# Mutating a helical minibinder against an RND efflux transporter

The target comes from a gammaproteobacterial efflux RND transporter permease subunit: VQVNAIAPALTPVEIEKQVTVLVERALAGTPGLESLRSFSRNGFAQLTAVFSDKVDVYFARQQVNERLCEVRNTLPPGVEVRL

The starting binder, our first lead, has 91 residues: SPEDARLARMYAEGERRHDVIMDRISGMVSRLAAAMGSMSPAAVERAKSSILDIAPAAHADVNEELDAIERRMRRRARERRRRSGGGPPNQ

Co-folded model of the target and the binder:
């Protein structure tokens, strides 16, 4: 499951601290999550959530989406996050 | 082990490929950031959306490769623990 975030006004440090870390924390407790990779660049971040083969892919995407909806309230203005 | 070393090299190469793609997308975002002052708000939002549409396809193959390698590395690590612990229970 891939999550992409764009924030053209943010520096790499701001993206890491204000977007990437917050999304990582929001996803960290998701049932069936085996690993979470993240990459931060100027204005852009990507997180990849890897789930156990036992987890239905549509259920995994639903779980991630619910947590993203919650974390969006904590992100700076102008940040757009998409599955 | 030779197989574990091979998997680590494949993973590192995948990470380098992922970095190249991230740099290209970040370049698009940087160009948008430089141009935003001369764009309507609607045009800025369309450009952000266009970049977000590109990112999944641009990373799909490399992310799938990295996911597969991670799973193989996990399976091998579990197998090594079973083999190392396959002797008598620790007394």
């Amino acid at each position: 499951v891939q999550v992409n975030a764009i924030a053209p006004a943010l520096t790499p440090v701001e993206i890491e601290k204000q977007v990437t870390v917050l999304v990582e924390r929001a996803l960290a407790g998701t049932p069936g999550l085996e690993s979470l990779r993240s990459f931060s660049r100027n204005g852009f971040a990507q997180l990849t959530a890897v789930f156990s083969d036992k987890v239905d892919v549509y259920f995994a995407r639903q779980q991630v989406n619910e947590r993203l909806c919650e974390v969006r309230n904590t992100l700076p203005p102008g940040v757009e996050v998409r599955l | 082990s030779p197989e574990d070393a091979r998997l680590a090299r494949m993973y590192a190469e995948g990470e380098r490929r992922h970095d190249v793609i991230m740099d290209r997308i970040s370049g698009m975002v940087s160009r948008l950031a430089a141009a935003m002052g001369s764009m309507s708000p609607a045009a800025v939002e369309r450009a952000k959306s266009s970049i977000l549409d590109i990112a999944p396809a641009a990373h799909a193959d490399v992310n799938e490769e990295l996911d597969a390698i991670e799973r193989r590395m996990r399976r091998r690590a579990r197998e090594r623990r079973r083999r190392s612990g396959g002797g008598p229970p620790n007394q």

Two binder helices lie across the target's strands and loops. Helix 1 meets target Phe39, Arg41, Phe44 and Pro8, while helix 2 runs from target Ile6 and Arg82 to Arg37 and Glu34. All structures and binding effects here are computed predictions, presumably reasonable but not measured.

## Step 1: serine 26 to lysine, proline 56 to threonine

After these mutations, the binder is predicted to bind far more loosely. In helix 1, Ser26 rests against target Arg41 and hydrogen-bonds to the target's Asn42 backbone. Lysine does neither, and binder Asp19, Met22 and Asp23 also lose Arg41. Position 56 in helix 2 only grazes the target either way, making the lysine the likelier cause.

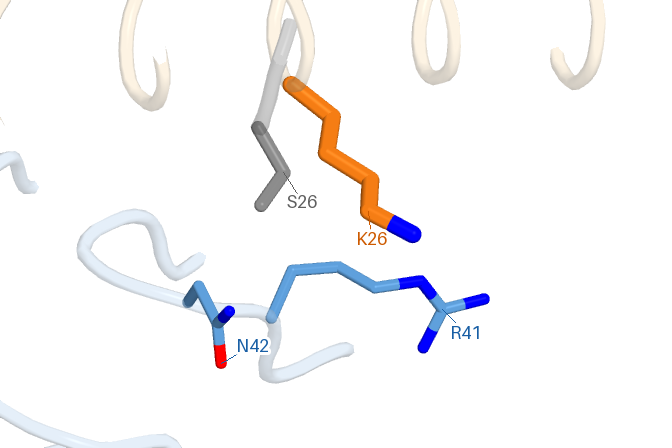
Serine 26 (gray) to lysine (orange), with target Arg41 and Asn42 (blue). These views use one predicted model apiece and draw its polar contacts as dashes; the text follows the consensus of the predictions, so the two can differ.

## Step 2: aspartate 23 to asparagine, valine 29 to threonine

This variant is predicted to be a stronger binder, and it becomes the current lead. Asn23 gives up a salt bridge to target Arg41. Threonine resembles valine in shape but carries a hydroxyl: Thr29 stays against target Ile6 and Gly43, trades Pro8 for Phe44, and hydrogen-bonds to the Asn42 backbone. Either helix 1 mutation could supply the gain.

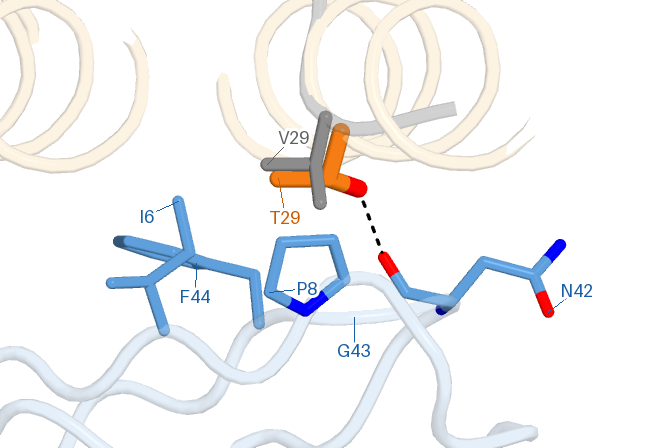
Valine 29 to threonine, with target Ile6, Pro8, Asn42, Gly43 and Phe44.

## Step 3: methionine 36 to lysine, lysine 48 to isoleucine

Following these mutations, the binder is expected to bind much less tightly. Position 36 loses its hold on target Pro8. In helix 2, Ile48 still covers target Ile6 and Pro8 and adds Glu80, but cannot donate lysine's hydrogen bond to the Gly78 backbone. Both losses may matter.

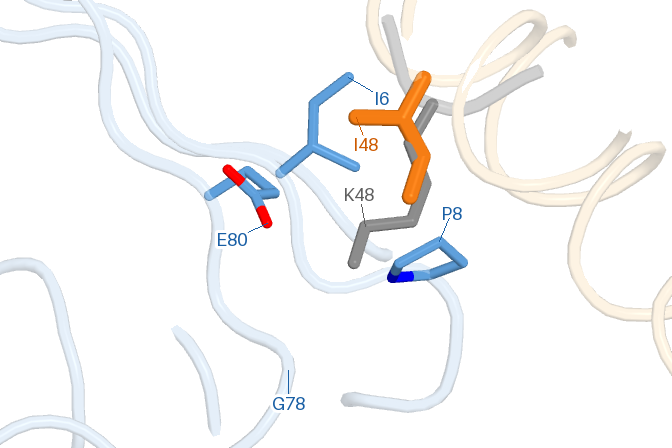
Lysine 48 to isoleucine, with target Ile6, Pro8, Gly78 and Glu80.

## Step 4: histidine 18 to threonine, leucine 32 to valine

All told, this variant is modelled to bind far more weakly. The shorter helix 1 side chains still touch target Phe39 and Pro8, respectively, but the hydrogen bond from His18 to target Gln46 disappears. Binder Met36 also leaves Pro8, and binder Arg71 loses its salt bridge to target Asp53.

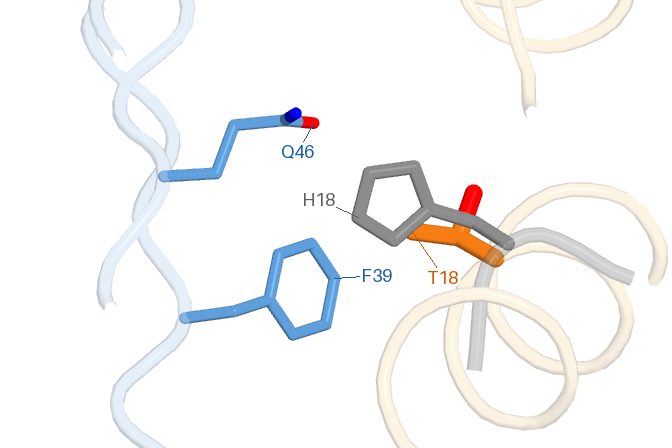
Histidine 18 to threonine, with target Phe39 and Gln46.

## Step 5: leucine 32 to proline, serine 49 to glycine

This variant is expected to bind much worse. In the current lead, Leu32 touches target Pro8 and Ser49 hydrogen-bonds to target Arg82. The variant cannot be placed reliably, so its contacts are unknown, but proline and glycine both tend to destabilize helices.

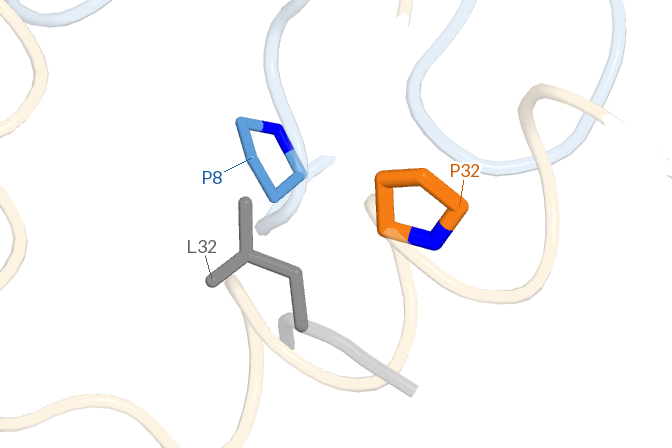
Leucine 32 to proline, overlaid on the earlier pose beside target Pro8.

## Step 6: leucine 52 to valine, arginine 78 to glutamine

Were the binder to adopt these mutations, the predicted result would be a large loss of binding. In helix 2, Leu52 spans target Asn4, Ala5, Ile6, Glu80 and Arg82. Valine misses Ala5 and Glu80, and binder Met22 slips off target Arg41. Arg78 only brushes the target to begin with, so suspicion falls on the valine.

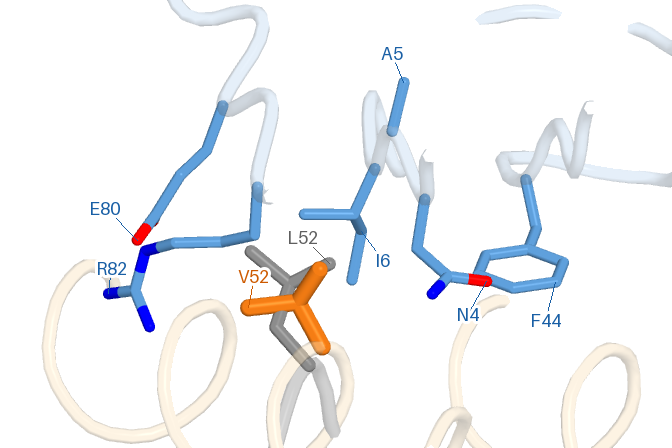
Leucine 52 to valine, with target Asn4, Ala5, Ile6, Glu80 and Arg82.

## Step 7: aspartate 19 to glutamate, lysine 48 to isoleucine

With this pair, modelled binding is far looser. Glu19 preserves the salt bridge to target Arg41, while Ile48 again forfeits the bond to target Gly78. Binder Met22 and Ser49 lose target Arg41 and Arg82, respectively. The repeat implicates Ile48 without isolating it.

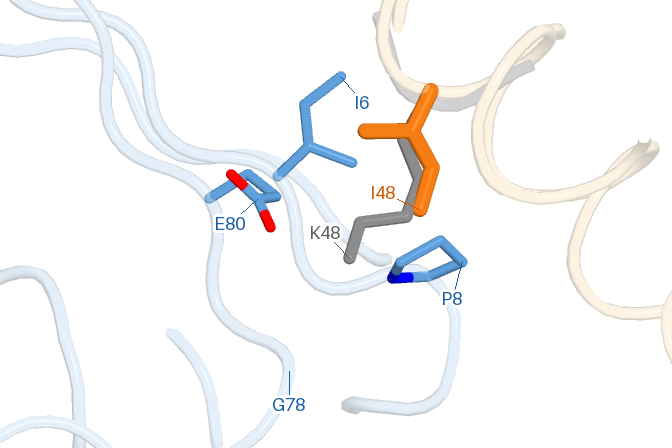
Lysine 48 to isoleucine, near target Ile6, Pro8, Gly78 and Glu80.

## Step 8: methionine 36 to glycine, alanine 55 to glycine

This variant is computed to be a weaker binder than the current lead. Lacking side chains, the glycines drop the contacts of Met36 with target Pro8 and Ala55 with target Phe44, and may loosen both helices. Binder Arg74 also loses its salt bridge to target Glu34.

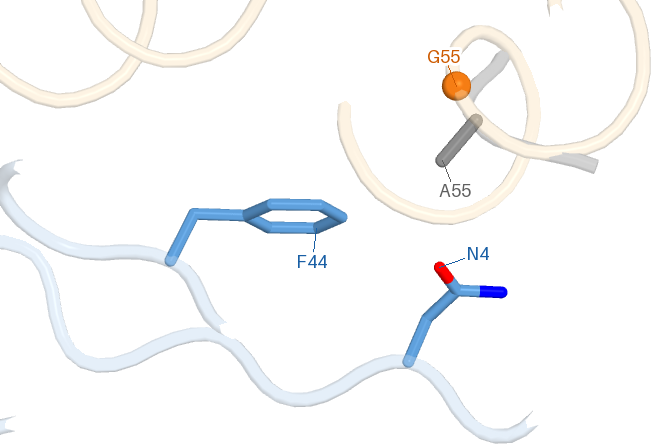
Alanine 55 to glycine, with target Asn4 and Phe44.

## Step 9: serine 26 to arginine, glutamate 70 to arginine

Following these mutations, binding is expected to be much less tight. No dependable complex emerges. In the current lead, Glu70 in helix 2 pairs with target Arg37 and hydrogen-bonds to target Ser35, so arginine would plausibly meet repulsion. Replacing Ser26 also risks its bond to target Asn42.

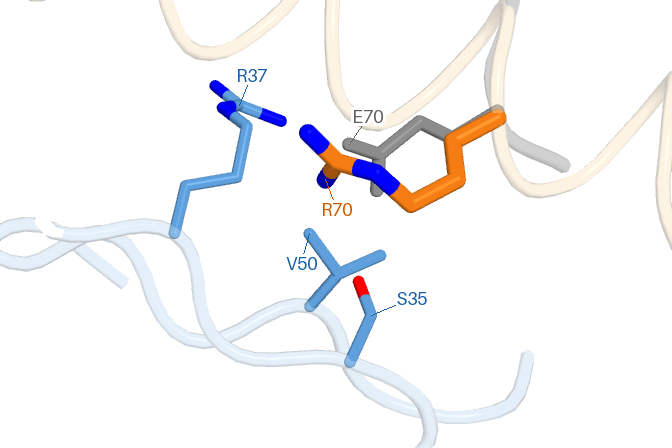
Glutamate 70 to arginine, overlaid on the earlier pose beside target Ser35, Arg37 and Val50.

## Step 10: asparagine 63 to histidine, leucine 66 to arginine

Overall, this variant is predicted to bind far more weakly. Position 63 exchanges hydrogen bonds to target Arg37 and Gln46 for one to Gln2. Where Leu66 lies against target Arg37, arginine brings a probably repulsive positive charge. Binder Arg71 also loses its bond to the target's Phe51 backbone.

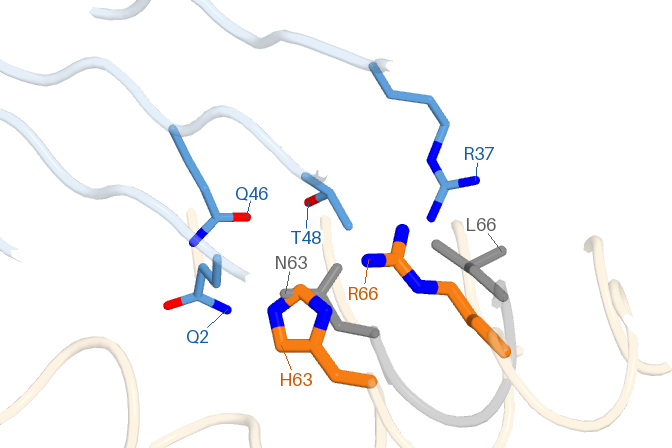
Asparagine 63 to histidine and leucine 66 to arginine, with target Gln2, Arg37, Gln46 and Thr48.

## Step 11: alanine 33 to leucine, histidine 59 to methionine

This variant is computed to bind about equally, and the current lead stays. Leu33 keeps target Pro8 and reaches Ala9. In helix 2, Met59 remains against target Gln46 without histidine's hydrogen bond. Either both changes are tolerated or their effects cancel.

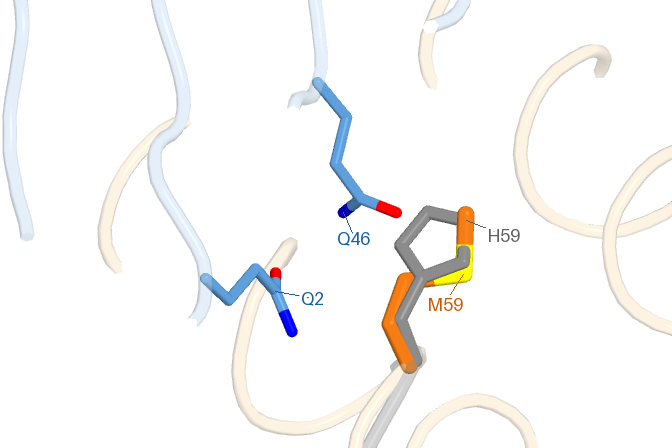
Histidine 59 to methionine, with target Gln2 and Gln46.

## Step 12: histidine 18 to glutamine, lysine 48 to leucine

Adopting this pair would bring a large predicted loss of binding. The variant's placement is uncertain, but leucine cannot reproduce the Lys48 bond to target Gly78, and glutamine lacks the ring that His18 sets against target Phe39.

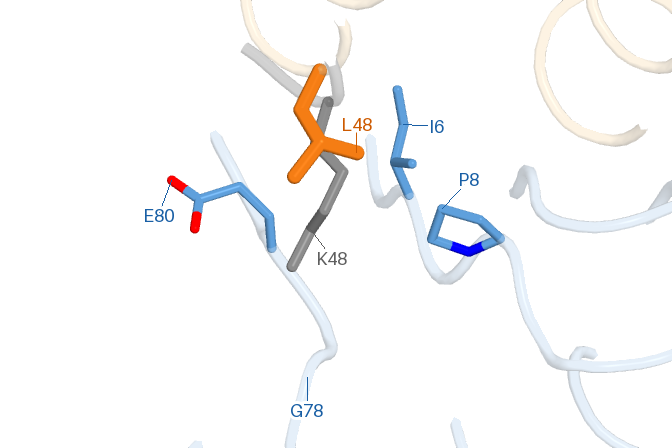
Lysine 48 to leucine, with target Ile6, Pro8, Gly78 and Glu80.

## Step 13: serine 49 to aspartate, asparagine 63 to tyrosine

After these mutations, the binder is predicted to hold on far more loosely. Asp49 turns a hydrogen bond with target Arg82 into a salt bridge. Tyr63 abandons target Arg37 and Gln46 for Thr48 and the Val1 backbone. Binder Tyr11 gains a bond to Arg37, but binder Leu66 and Asp67 lose that residue, perhaps displaced by the bulky Tyr63.

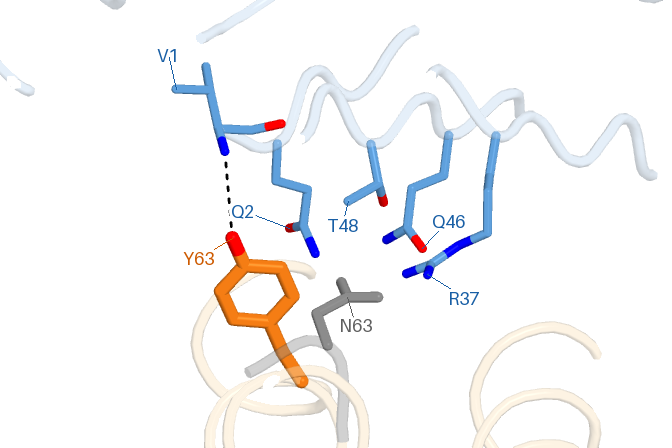
Asparagine 63 to tyrosine, with target Val1, Arg37, Gln46 and Thr48.

## Step 14: threonine 29 to tryptophan, arginine 75 to tyrosine

This variant is modelled as a much weaker binder, with no trustworthy bound arrangement. Thr29 nestles against the target's Asn42 and Gly43 loop, where tryptophan may not fit. Arg75 in helix 2 scarcely reaches target Asp53 and seems less likely to be responsible.

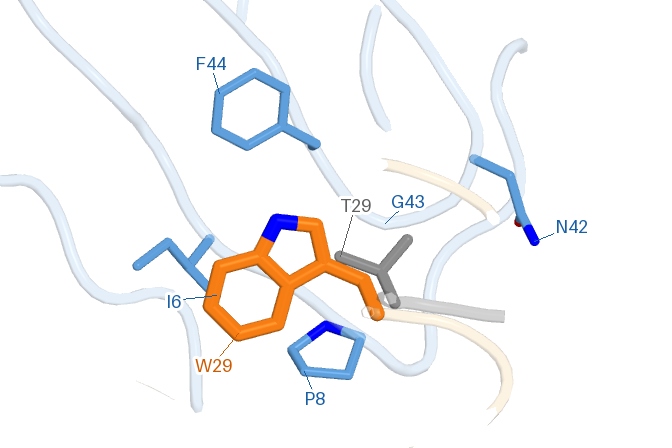
Threonine 29 to tryptophan, with target Ile6, Asn42, Gly43 and Phe44.

## Step 15: asparagine 23 to lysine, threonine 29 to valine

Following these mutations, the binder is expected to bind about as tightly as the current lead, which is kept. Lys23 leans on target Arg41 despite their like charges. Val29 regains target Pro8 and loses the Asn42 bond. That bond thus appears dispensable here, and removing Asp23 may have contributed in step 2.

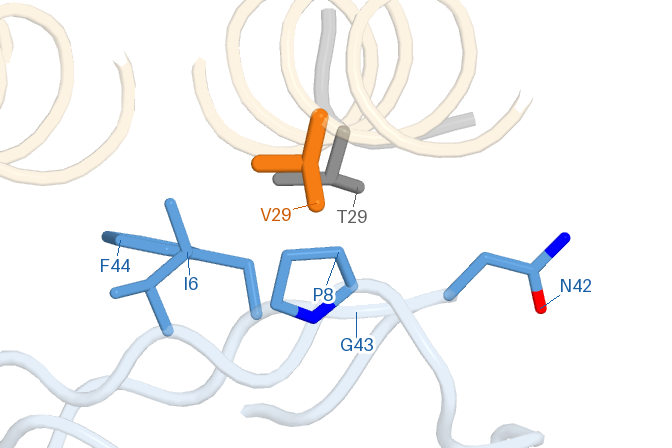
Threonine 29 to valine, with target Ile6, Pro8, Asn42, Gly43 and Phe44.

## Step 16: aspartate 19 to leucine, arginine 74 to lysine

All told, computed binding is far weaker. Leu19 touches target Phe39 but loses the salt bridge to Arg41. Lys74 bonds to the target's Glu34 backbone, without arginine's salt bridge to Glu34 or hydrogen bond to Ser35. Losing charge pairs on both helices plausibly explains the drop.

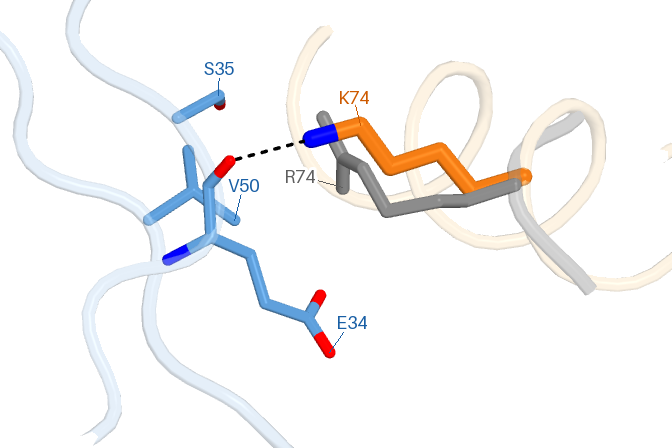
Arginine 74 to lysine, with target Glu34, Ser35 and Val50.

## Step 17: glutamate 15 to methionine, histidine 59 to phenylalanine

This variant is predicted to bind better, and it becomes the current lead. Glu15 in helix 1 has no lasting contact, whereas methionine reaches target Phe39. Phe59 stays against target Gln46 without a hydrogen bond and adds Phe44. Binder Asn63 switches from target Arg37 and Gln46 to Thr48. Covering the target's aromatic rings may drive the gain, though neither mutation is tested alone.

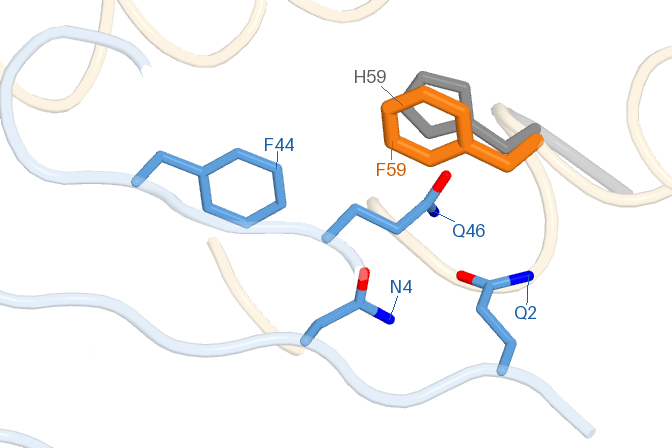
Histidine 59 to phenylalanine, with target Gln2, Asn4, Phe44 and Gln46.

## What this target wants

The best design carries Asn23 and Thr29 from step 2 and Met15 and Phe59 from step 17, and is predicted to bind far better than the start: SPEDARLARMYAEGMRRHDVIMNRISGMTSRLAAAMGSMSPAAVERAKSSILDIAPAAFADVNEELDAIERRMRRRARERRRRSGGGPPNQ

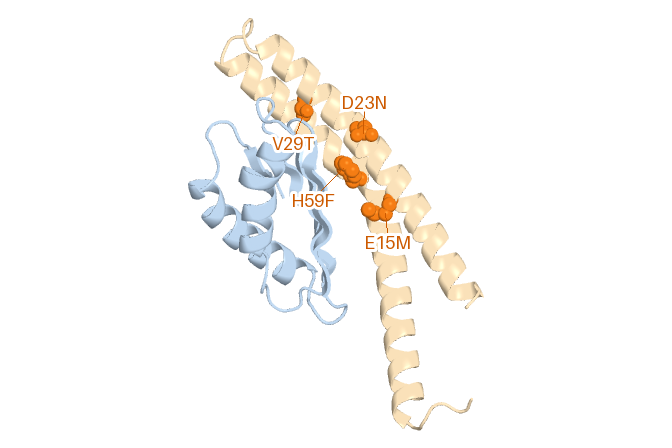
The final complex, with the target pale blue, the binder pale orange and mutated side chains as orange spheres.

Because the mutations come in pairs, preferences at single positions are inferences. The predictions favor nonpolar cover along the target's strands and loops: binder Met15 and Met22 on target Phe39, Ala55 and Phe59 on target Phe44, Leu52 around target Ile6, and Leu32 and Met36 on target Pro8. Small side chains suit the target's Asn42 loop, with serine at binder position 26 and threonine or valine at 29.

Around this packing, they favor matched polar partners: binder His18 with target Gln46, Asp19 with target Arg41, Lys48 with the target's Gly78 backbone, Asp67 and Glu70 with target Arg37, and Arg74 with target Glu34. They disfavor added positive charge beside target Arg37, bulky residues at binder positions 26, 29 and 63, a nonpolar residue at 48, a shorter one at 52, and proline or glycine within the helices.